An antibody Fv against a glutaredoxin-like protein

The starting design is an antibody Fv whose two domains lie across helices and neighbouring loops of a glutaredoxin-like protein from Boreoeutheria. None of these binders has been made or assayed, so all structures and binding effects are computed predictions.

Target: MLWFQGNSMQLAKHSFLLLLRNLSASKTALPVLTLFTKDPCPLCDEAKEVLEPYRNRFILQEVDITLPENSAWYDRYKFDIPVFHLNGQFLMMHRVNLSKLEKQLQKLEQQGAGG

Starting design: VH: EVQLQESGPSLVKPSQTLSLTCSVTGDSITNGYWSWIRKFPGNKLEYMGYIFYNGKTFYHPSLKSRISITRDTSKNQHYLQLSSVTTEDTATYYCANSRLAYWGEGTLVTVSA VL: DIVLTQSPATLSVTPGDSVSLSCRASQSVAIALHWYQQKSHESPRLLIKYASRSVSGIPSRFSGSGSGTDFTLSINSVETEDFGMYFCQQSNELPYTFGGGTKLEIK

The predicted pose of the binder on its target:
């Protein structure tokens, strides 16, 4: 792209090799677990504590449903937090179901490992 | 500190409805969910169900035709009703918070003619 | 329902002994397994949450281990106040269930 227009083949090649190493190191990219939350949310805080041993197996994304940009999520989930999506798909609400999470993580990890 | 206290009759006749109150101090029952558990003679514990902060409930499937858990948020109380009781419902009844970390003192309910 | 089987049913020990109590689940509960103590005429007292996590105010001689289906509560150097009933409880799926208990008694 812009690197090739700059005519530095060695810099582009080095950057490309670093990208390949990073892609190879993250070949089984971690799934994103989205927590729909607010402040305060005692059940959401408890859920994060429960999830702590699993933090190496997913990326936690928190969405504060009370922020103006999240009004659609507020309307949808205001009476049901904590709500969790895994890779954008609804997973669980109200409480953490560790067995369900474990199954989905194993499934995703096997797909990556098998690839 | 969260404190829970059960109250209600200690003696109920067969076929009647058992009614208990859980009074909560130190937390609002609009936070989390609030549970009922009972302990039978012989040390068997049974999770009966809960009421969630949005008012929705979960009931143990074996009890779902006879159990009702309700609340009054203005009194910070939640309630257990168990209809059509038999002597097999004789137990100590506890209320507890969502984490089952804080329990009431328990109230023994005897079902006897 | 997930059945939790505790063993032994009764454990007779002398103060100062170290003991282990077993809880086995009929299917995996991940780490959603908790331990309670109940002394005579008292409510259950949470000792260990999520298999191995400490609870504020609980003596350090209590510890837990395990995951999946096989869990252990350990008491290092039992004290006289430790005698009573011990229950495991799973919160992995509804309905929550309890084990049948282990009675810890003085030898």
């Amino acid at each position: 792209m812009l690197w090739f227009q700059g005519n530095s083949m060695q810099l582009a090649k080095h950057s490309f090799l670093l990208l390949l190493r990073n892609l190879s190191a993250s070949k089984t990219a971690l799934p994103v677990l989205t927590l729909f939350t607010k402040d305060p949310c005692p059940l959401c805080d408890e859920a994060k504590e429960v999830l702590e041993p699993y933090r190496n197996r997913f990326i936690l994304q928190e969405v504060d449903i009370t922020l103006p940009e999240n009004s659609a999520w507020y309307d949808r989930y205001k009476f049901d937090i904590p709500v969790f999506h895994l890779n954008g798909q609804f997973l669980m609400m109200h409480r953490v179901n560790l067995s369900k999470l474990e199954k989905q993580l194993q499934k995703l990890e096997q797909q990556g490992a098998g690839g | 500190e969260v404190q829970l206290q059960e109250s209600g009759p200690s003696l109920v006749k067969p076929s009647q409805t058992l009614s208990l109150t859980c009074s909560v101090t130190g937390d609002s029952i609009t936070n989390g969910y609030w549970s009922w558990i009972r302990k039978f003679p012989g040390n068997k514990l049974e999770y009966m169900g809960y009421i969630f902060y949005n008012g929705k409930t979960f009931y143990h499937p074996s009890l779902k035709s006879r159990i009702s858990i309700t609340r009054d948020t203005s009194k910070n109380q939640h309630y257990l009703q168990l209809s059509s009781v038999t002597t097999e419902d004789t137990a100590t009844y506890y209320c507890a918070n969502s984490r089952l970390a804080y329990w009431g003192e328990g109230t023994l309910v005897t079902v006897s003619a | 329902d997930i059945v939790l089987t505790q063993s032994p049913a009764t454990l007779s020990v002398t103060p100062g002994d170290s003991v282990s109590l077993s809880c086995r689940a009929s299917q995996s509960v991940a780490i959603a397994l908790h331990w309670y103590q109940q002394k005579s005429h008292e409510s259950p007292r949470l000792l260990i949450k999520y298999a191995s996590r400490s609870v504020s105010g609980i003596p350090s001689r209590f510890s837990g281990s395990g995951s999946g289906t096989d869990f252990t509560l350990s008491i290092n150097s039992v004290e006289t106040e430790d005698f009573g009933m011990y229950f495991c409880q799973q919160s992995n799926e509804l309905p929550y269930t309890f084990g049948g208990g282990t009675k810890l008694e003085i030898k």

Numbering is sequential along each chain. Binder residues are marked VH or VL, and unmarked residues belong to the target.

In CDR-H2, VH Phe52 rests on Leu43 and His94, while VH Tyr53 and VH Asn54 hydrogen-bond to the loop from Phe79 to Ile81. VH Arg99 and VL Lys49 form salt bridges with Glu46 and Glu49, respectively. CDR-L1 and CDR-L2 cover Val50, Pro53, Tyr54 and Leu98, and CDR-L3 runs beside Arg95 and Ser99. Each variant is built on, and compared with, the best design so far, called the template.

1. After VL R53E, the binder is predicted to show a large loss in affinity relative to the template. VL Arg53 hydrogen-bonds to the Glu49 backbone and lies against Pro53, whereas the variant cannot be placed reliably. Glutamate cannot donate that bond and is probably repelled by the acidic helix.

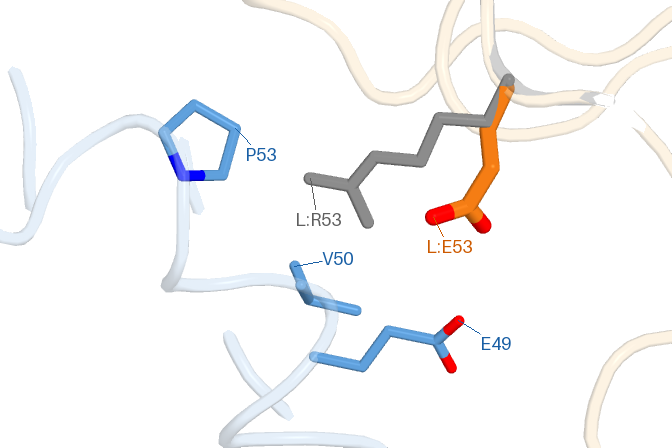
VL R53E, laid onto the template's pose near Glu49, Val50 and Pro53, with the old side chain gray, the new one orange and target residues blue. These views use one predicted model apiece and draw its polar contacts as dashes; only those that persist from model to model count as bonds in the text.

2. Per the model, VL N92Y with VL E93D probably impairs recognition severely. In CDR-L3, VL Asn92 hydrogen-bonds to Arg95 and Ser99, while VL Glu93 only grazes Arg95. No dependable binding mode emerges. A tyrosine ring may crowd this polar site, but the two effects cannot be separated.

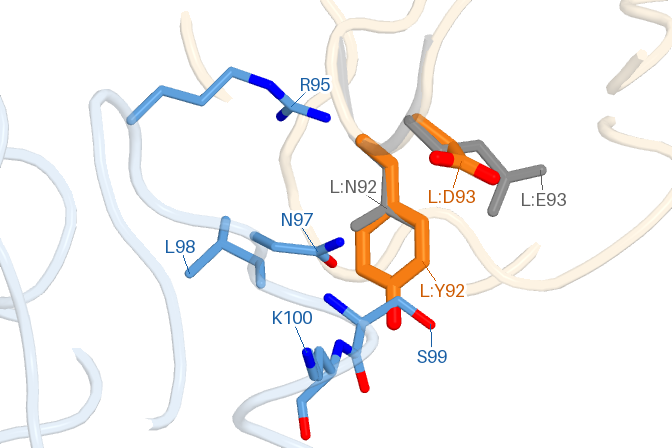
VL N92Y and VL E93D, laid onto the template's pose near Arg95, Asn97 and Ser99.

3. Carrying VH F52G and VH S98D, the binder forms a predicted interaction weaker than the template's. Its placement is uncertain. Glycine removes the ring that covers Leu43 and His94, and aspartate puts a negative charge where serine brushes Glu46. Either could be responsible.

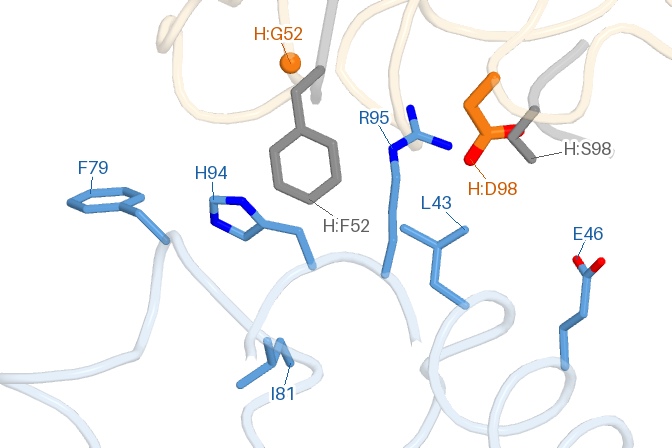
VH F52G and VH S98D, with Leu43, Glu46 and His94.

4. For predicted binding, VH S98Y with VL N92Q is strongly detrimental. VH Ser98 sits at the edge of Leu43 and Glu46, and VL Asn92 fits against Ser99. Both replacements are larger, so crowding is plausible, but the modelled complex is too uncertain to show it.

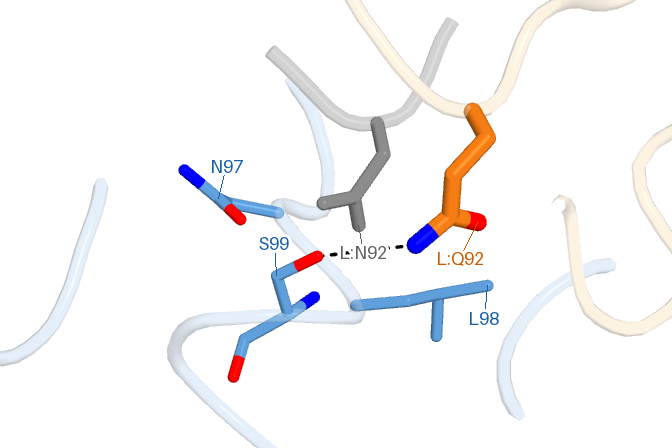
VL N92Q, with Asn97, Leu98 and Ser99.

5. Computed binding under VH Y53R and VL N92D is greatly impaired. The pair replaces a ring lying on Leu43 and Phe79 and adds a negative charge beside Arg95 and Ser99. With no trustworthy orientation for the variant, neither substitution can be singled out.

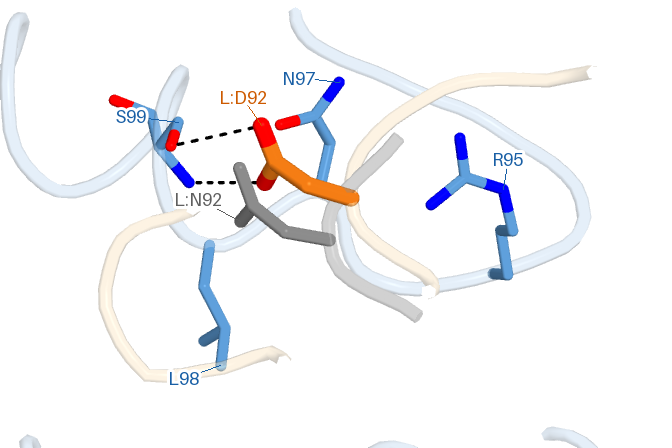
VL N92D, with Arg95, Asn97 and Ser99.

6. After VL A30D, the binder is expected to lose much affinity relative to the template. VL Ala30, in CDR-L1, rests on Leu98, and the variant finds no settled position. A carboxylate probably suits neither this nonpolar contact nor the nearby Glu102.

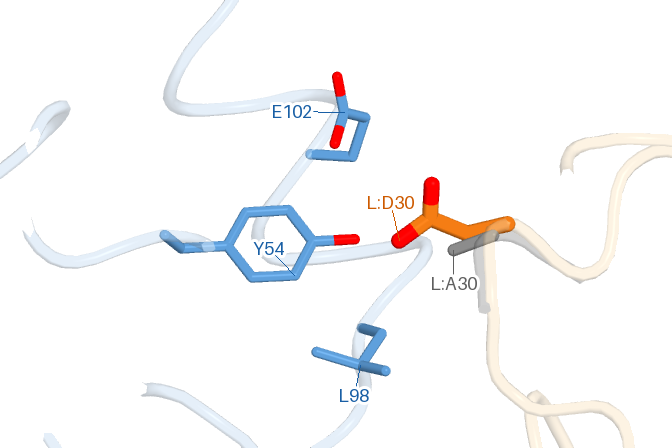
VL A30D, laid onto the template's pose near Tyr54, Leu98 and Glu102.

7. Per the model, VL Y96R probably does severe harm to recognition. VL Tyr96 makes only glancing contact with Arg95, yet its replacement leaves the docking unresolved. Repulsion between the two arginines is a likelier cause than the loss of so light a contact.

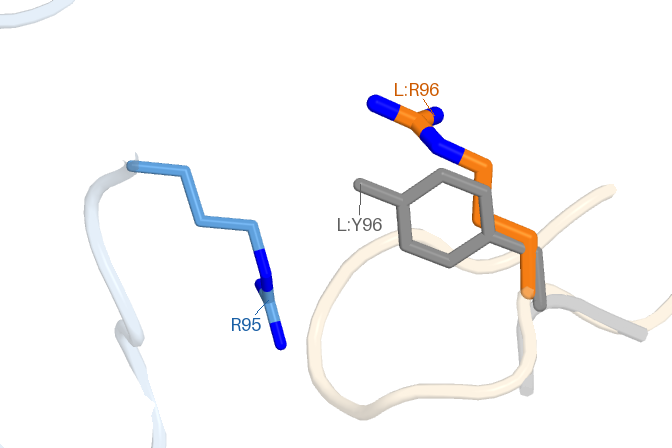
VL Y96R, laid onto the template's pose near Arg95.

8. Carrying VL I31Q and VL S91D, the binder forms a predicted interaction stronger than the template's. VL Gln31 only skims Tyr54 and Leu98, on which isoleucine packs, and VL Asp91 keeps serine's backbone hydrogen bond to Arg95. Elsewhere, VH Asn31 meets Pro42 and VL Arg53 gains a bond to the Val50 backbone. A negative charge near Arg95 or a small shift in seating may help, though neither substitution is isolated. Both enter the template.

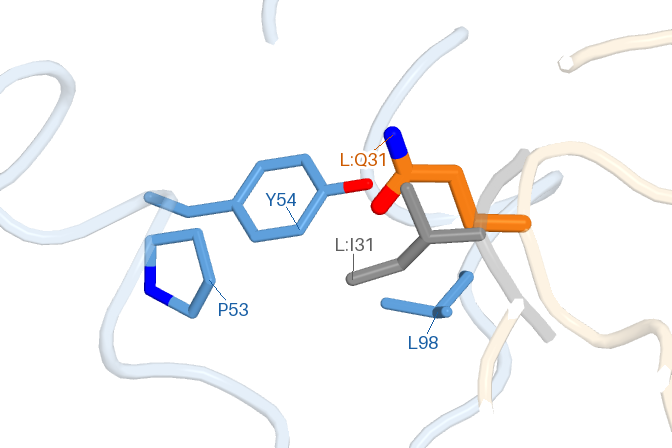
VL I31Q, with Pro53, Tyr54 and Leu98.

9. For predicted binding, VL N92D alone is beneficial. In the current template, asparagine hydrogen-bonds to Asn97 and Ser99. Aspartate retains these bonds, packs against Ser99 and adds a bond from its backbone to Arg95, probably because it keeps the compact shape while complementing the nearby positive charge. The loss in variant 5 may therefore reflect VH Y53R or the earlier background. The substitution is carried forward.

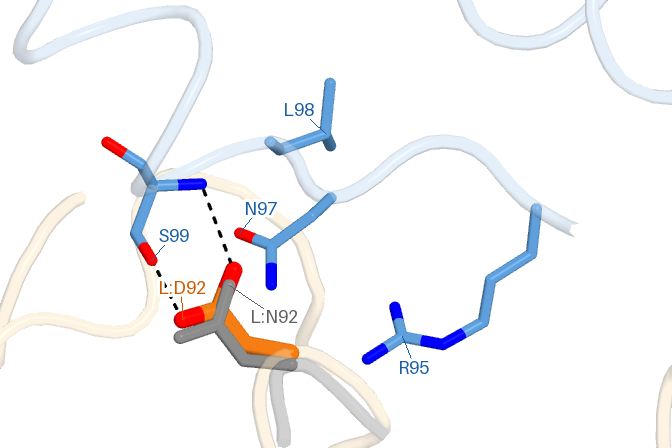
VL N92D, with Arg95, Asn97 and Ser99.

10. Computed binding under VL E93Q is essentially preserved. Glutamate here has no lasting contact with the target, and glutamine merely brushes Ser99. This peripheral charge seems to matter little, and the template is unchanged.

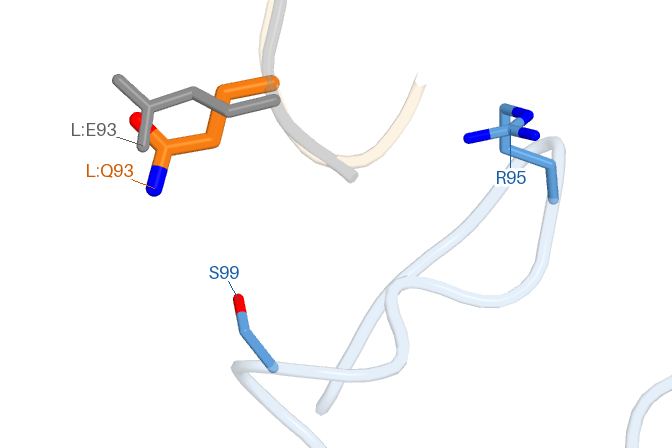
VL E93Q, with Arg95 and Ser99.

11. After VH Y53L and VL Y96K, the binder is predicted to show a loss in affinity relative to the template. VH Tyr53 covers Leu43, Phe79 and Ile81 and hydrogen-bonds to the Ile81 backbone, while VL Tyr96 now packs on and bonds to Arg95. Neither replacement holds a contact. Leucine lacks the reach and the hydroxyl, and lysine may be repelled by Arg95, so both could contribute.

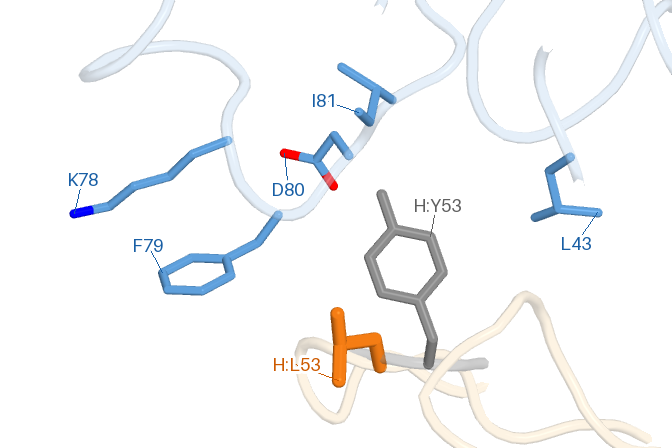
VH Y53L, with Leu43, Phe79 and Ile81.

12. Per the model, VH Y53R with VH R99L probably impairs recognition greatly. VH Arg53 keeps tyrosine's contacts with Leu43 and Ile81 but leaves Phe79. VH Leu99, in CDR-H3, still touches Glu46 but cannot form arginine's salt bridges to Glu46 and Glu49. VH Asn54 also loses its bond to the Phe79 backbone, and VH Asn31 leaves Pro42. Both the lost charge pairing and the loosened loop are plausible causes.

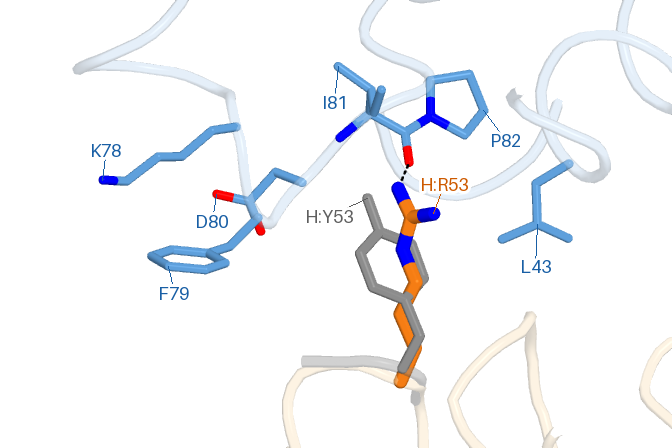
VH Y53R, with Leu43, Phe79 and Ile81.

13. Carrying VH K56Q and VL A30V, the binder forms a predicted interaction stronger than the template's. VH Lys56 makes no persistent contact, and glutamine lightly touches Asp80 and His94. Valine keeps alanine's packing on Leu98 and Ser99 and extends it to Glu102. A larger uncharged side chain may fill this site better, although the credit cannot be divided. The pair joins the template.

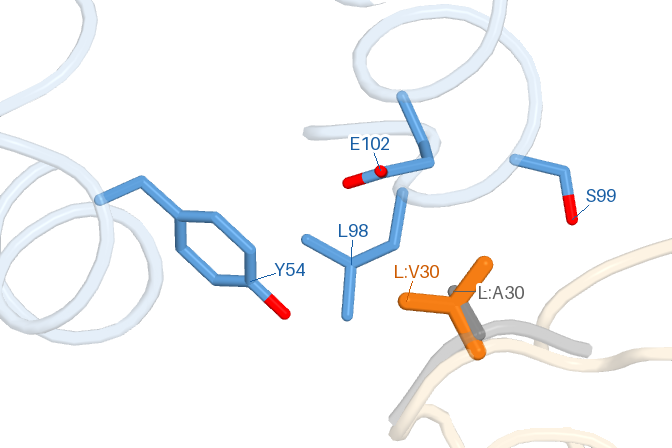
VL A30V, with Leu98, Ser99 and Glu102.

14. For predicted binding, VL Y50F with VL D91W is strongly detrimental. VL Tyr50 lies on Val50 and Leu98, whereas phenylalanine lies on Glu49 and Val50. Tryptophan keeps the backbone bond to Arg95 and itself packs on Val50 and Leu98, while VL Asp92 loses its bond to Asn97. The bulky indole may displace its neighbours, although the missing charge or hydroxyl could also matter.

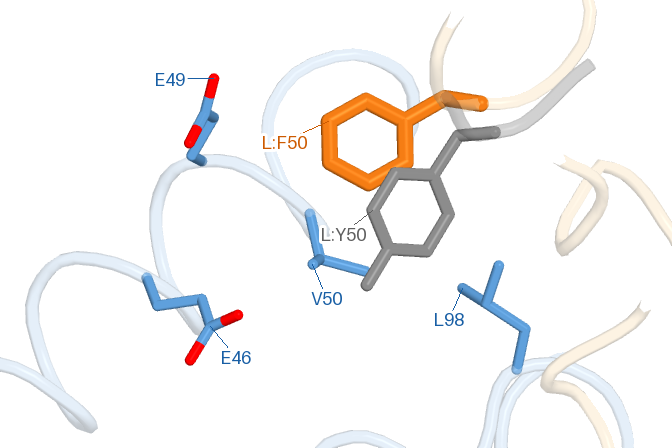
VL Y50F, with Glu49, Val50 and Leu98.

15. Computed binding under VL Y96L is roughly preserved. Leucine gives up tyrosine's hydrogen bond to Arg95, and the salt bridge from VH Arg99 to Glu46 also lapses. The contacts do not explain this tolerance, but it suggests that positive charge, more than loss of the ring, accounts for variant 7. The template keeps tyrosine.

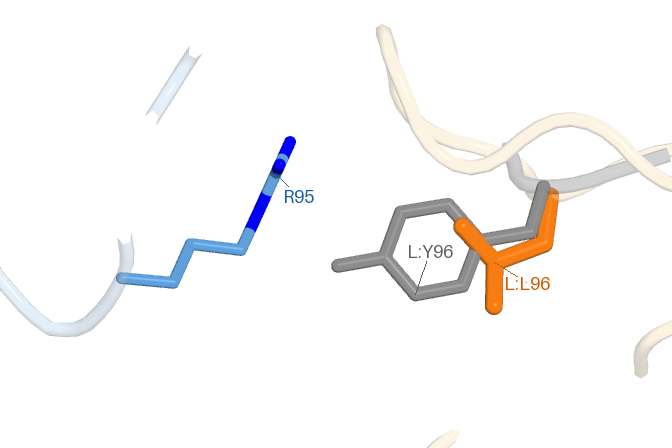
VL Y96L, with Arg95.

16. After VL Y50K and VL R53M, the binder is expected to suffer a large loss in affinity relative to the template. The pair removes the ring covering Val50 and Leu98 and the arginine that bonds to the backbone of Glu49 and Val50. No credible arrangement is found. Lysine is probably a poor match for the nonpolar patch, and methionine cannot donate those bonds, but their shares are unknown.

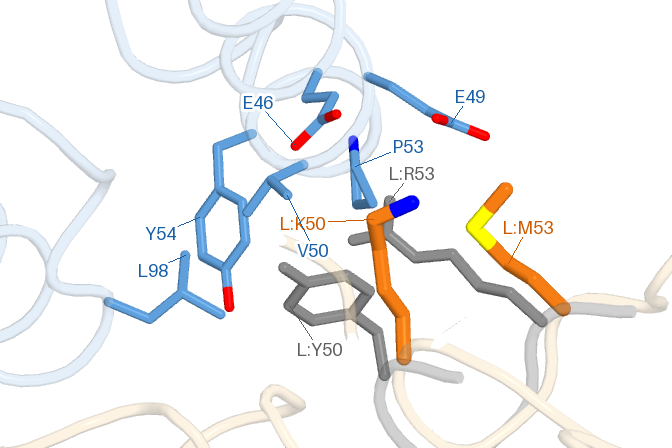
VL Y50K and VL R53M, with Glu49, Val50, Pro53 and Leu98.

The best design overall is variant 13, which combines VH K56Q with VL A30V, I31Q, S91D and N92D. Its predicted binding is far better than that of the starting design. In its confidently modelled interface, VL Gln31 hydrogen-bonds to Tyr54, and VH Tyr33 packs on Leu43 and bonds to the His94 backbone.

Final design: VH: EVQLQESGPSLVKPSQTLSLTCSVTGDSITNGYWSWIRKFPGNKLEYMGYIFYNGQTFYHPSLKSRISITRDTSKNQHYLQLSSVTTEDTATYYCANSRLAYWGEGTLVTVSA VL: DIVLTQSPATLSVTPGDSVSLSCRASQSVVQALHWYQQKSHESPRLLIKYASRSVSGIPSRFSGSGSGTDFTLSINSVETEDFGMYFCQQDDELPYTFGGGTKLEIK

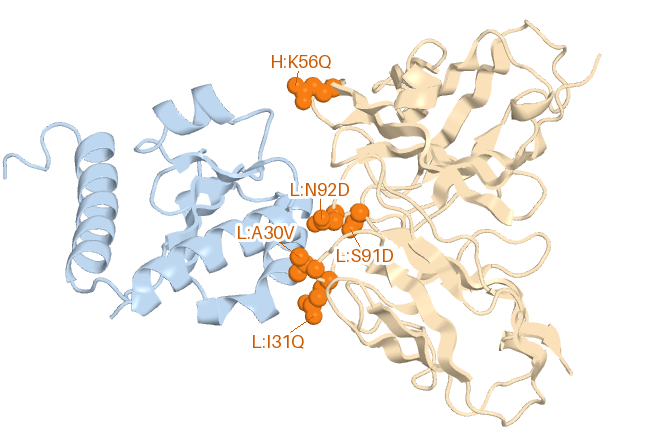
The final complex, with the target pale blue, the binder pale orange and side chains that differ from the start as orange spheres.

Against this target, the predictions favor positive charge and hydrogen-bond donors facing the helix that bears Glu46 and Glu49, supplied by VH Arg99, VL Lys49 and VL Arg53. They favor keeping aromatic rings at VH Phe52 and VH Tyr53 over Leu43, Phe79 and His94, with VH Asn54 bonding to the adjoining loop. Around Val50 and Leu98, the best design uses VL Tyr50 and the small nonpolar VL Val30. The loop from Arg95 to Ser99 appears to prefer compact acidic partners, most clearly VL Asp92, the only gain traced to a single substitution. VL positions 93 and 96 tolerate glutamine and leucine, respectively. The predictions argue against acids at VL positions 30 and 53 and positive charge at VL position 96. Less certainly, since these changes come only in pairs, they disfavor bulky side chains at VL positions 91 and 92 and the loss of the CDR-H2 rings.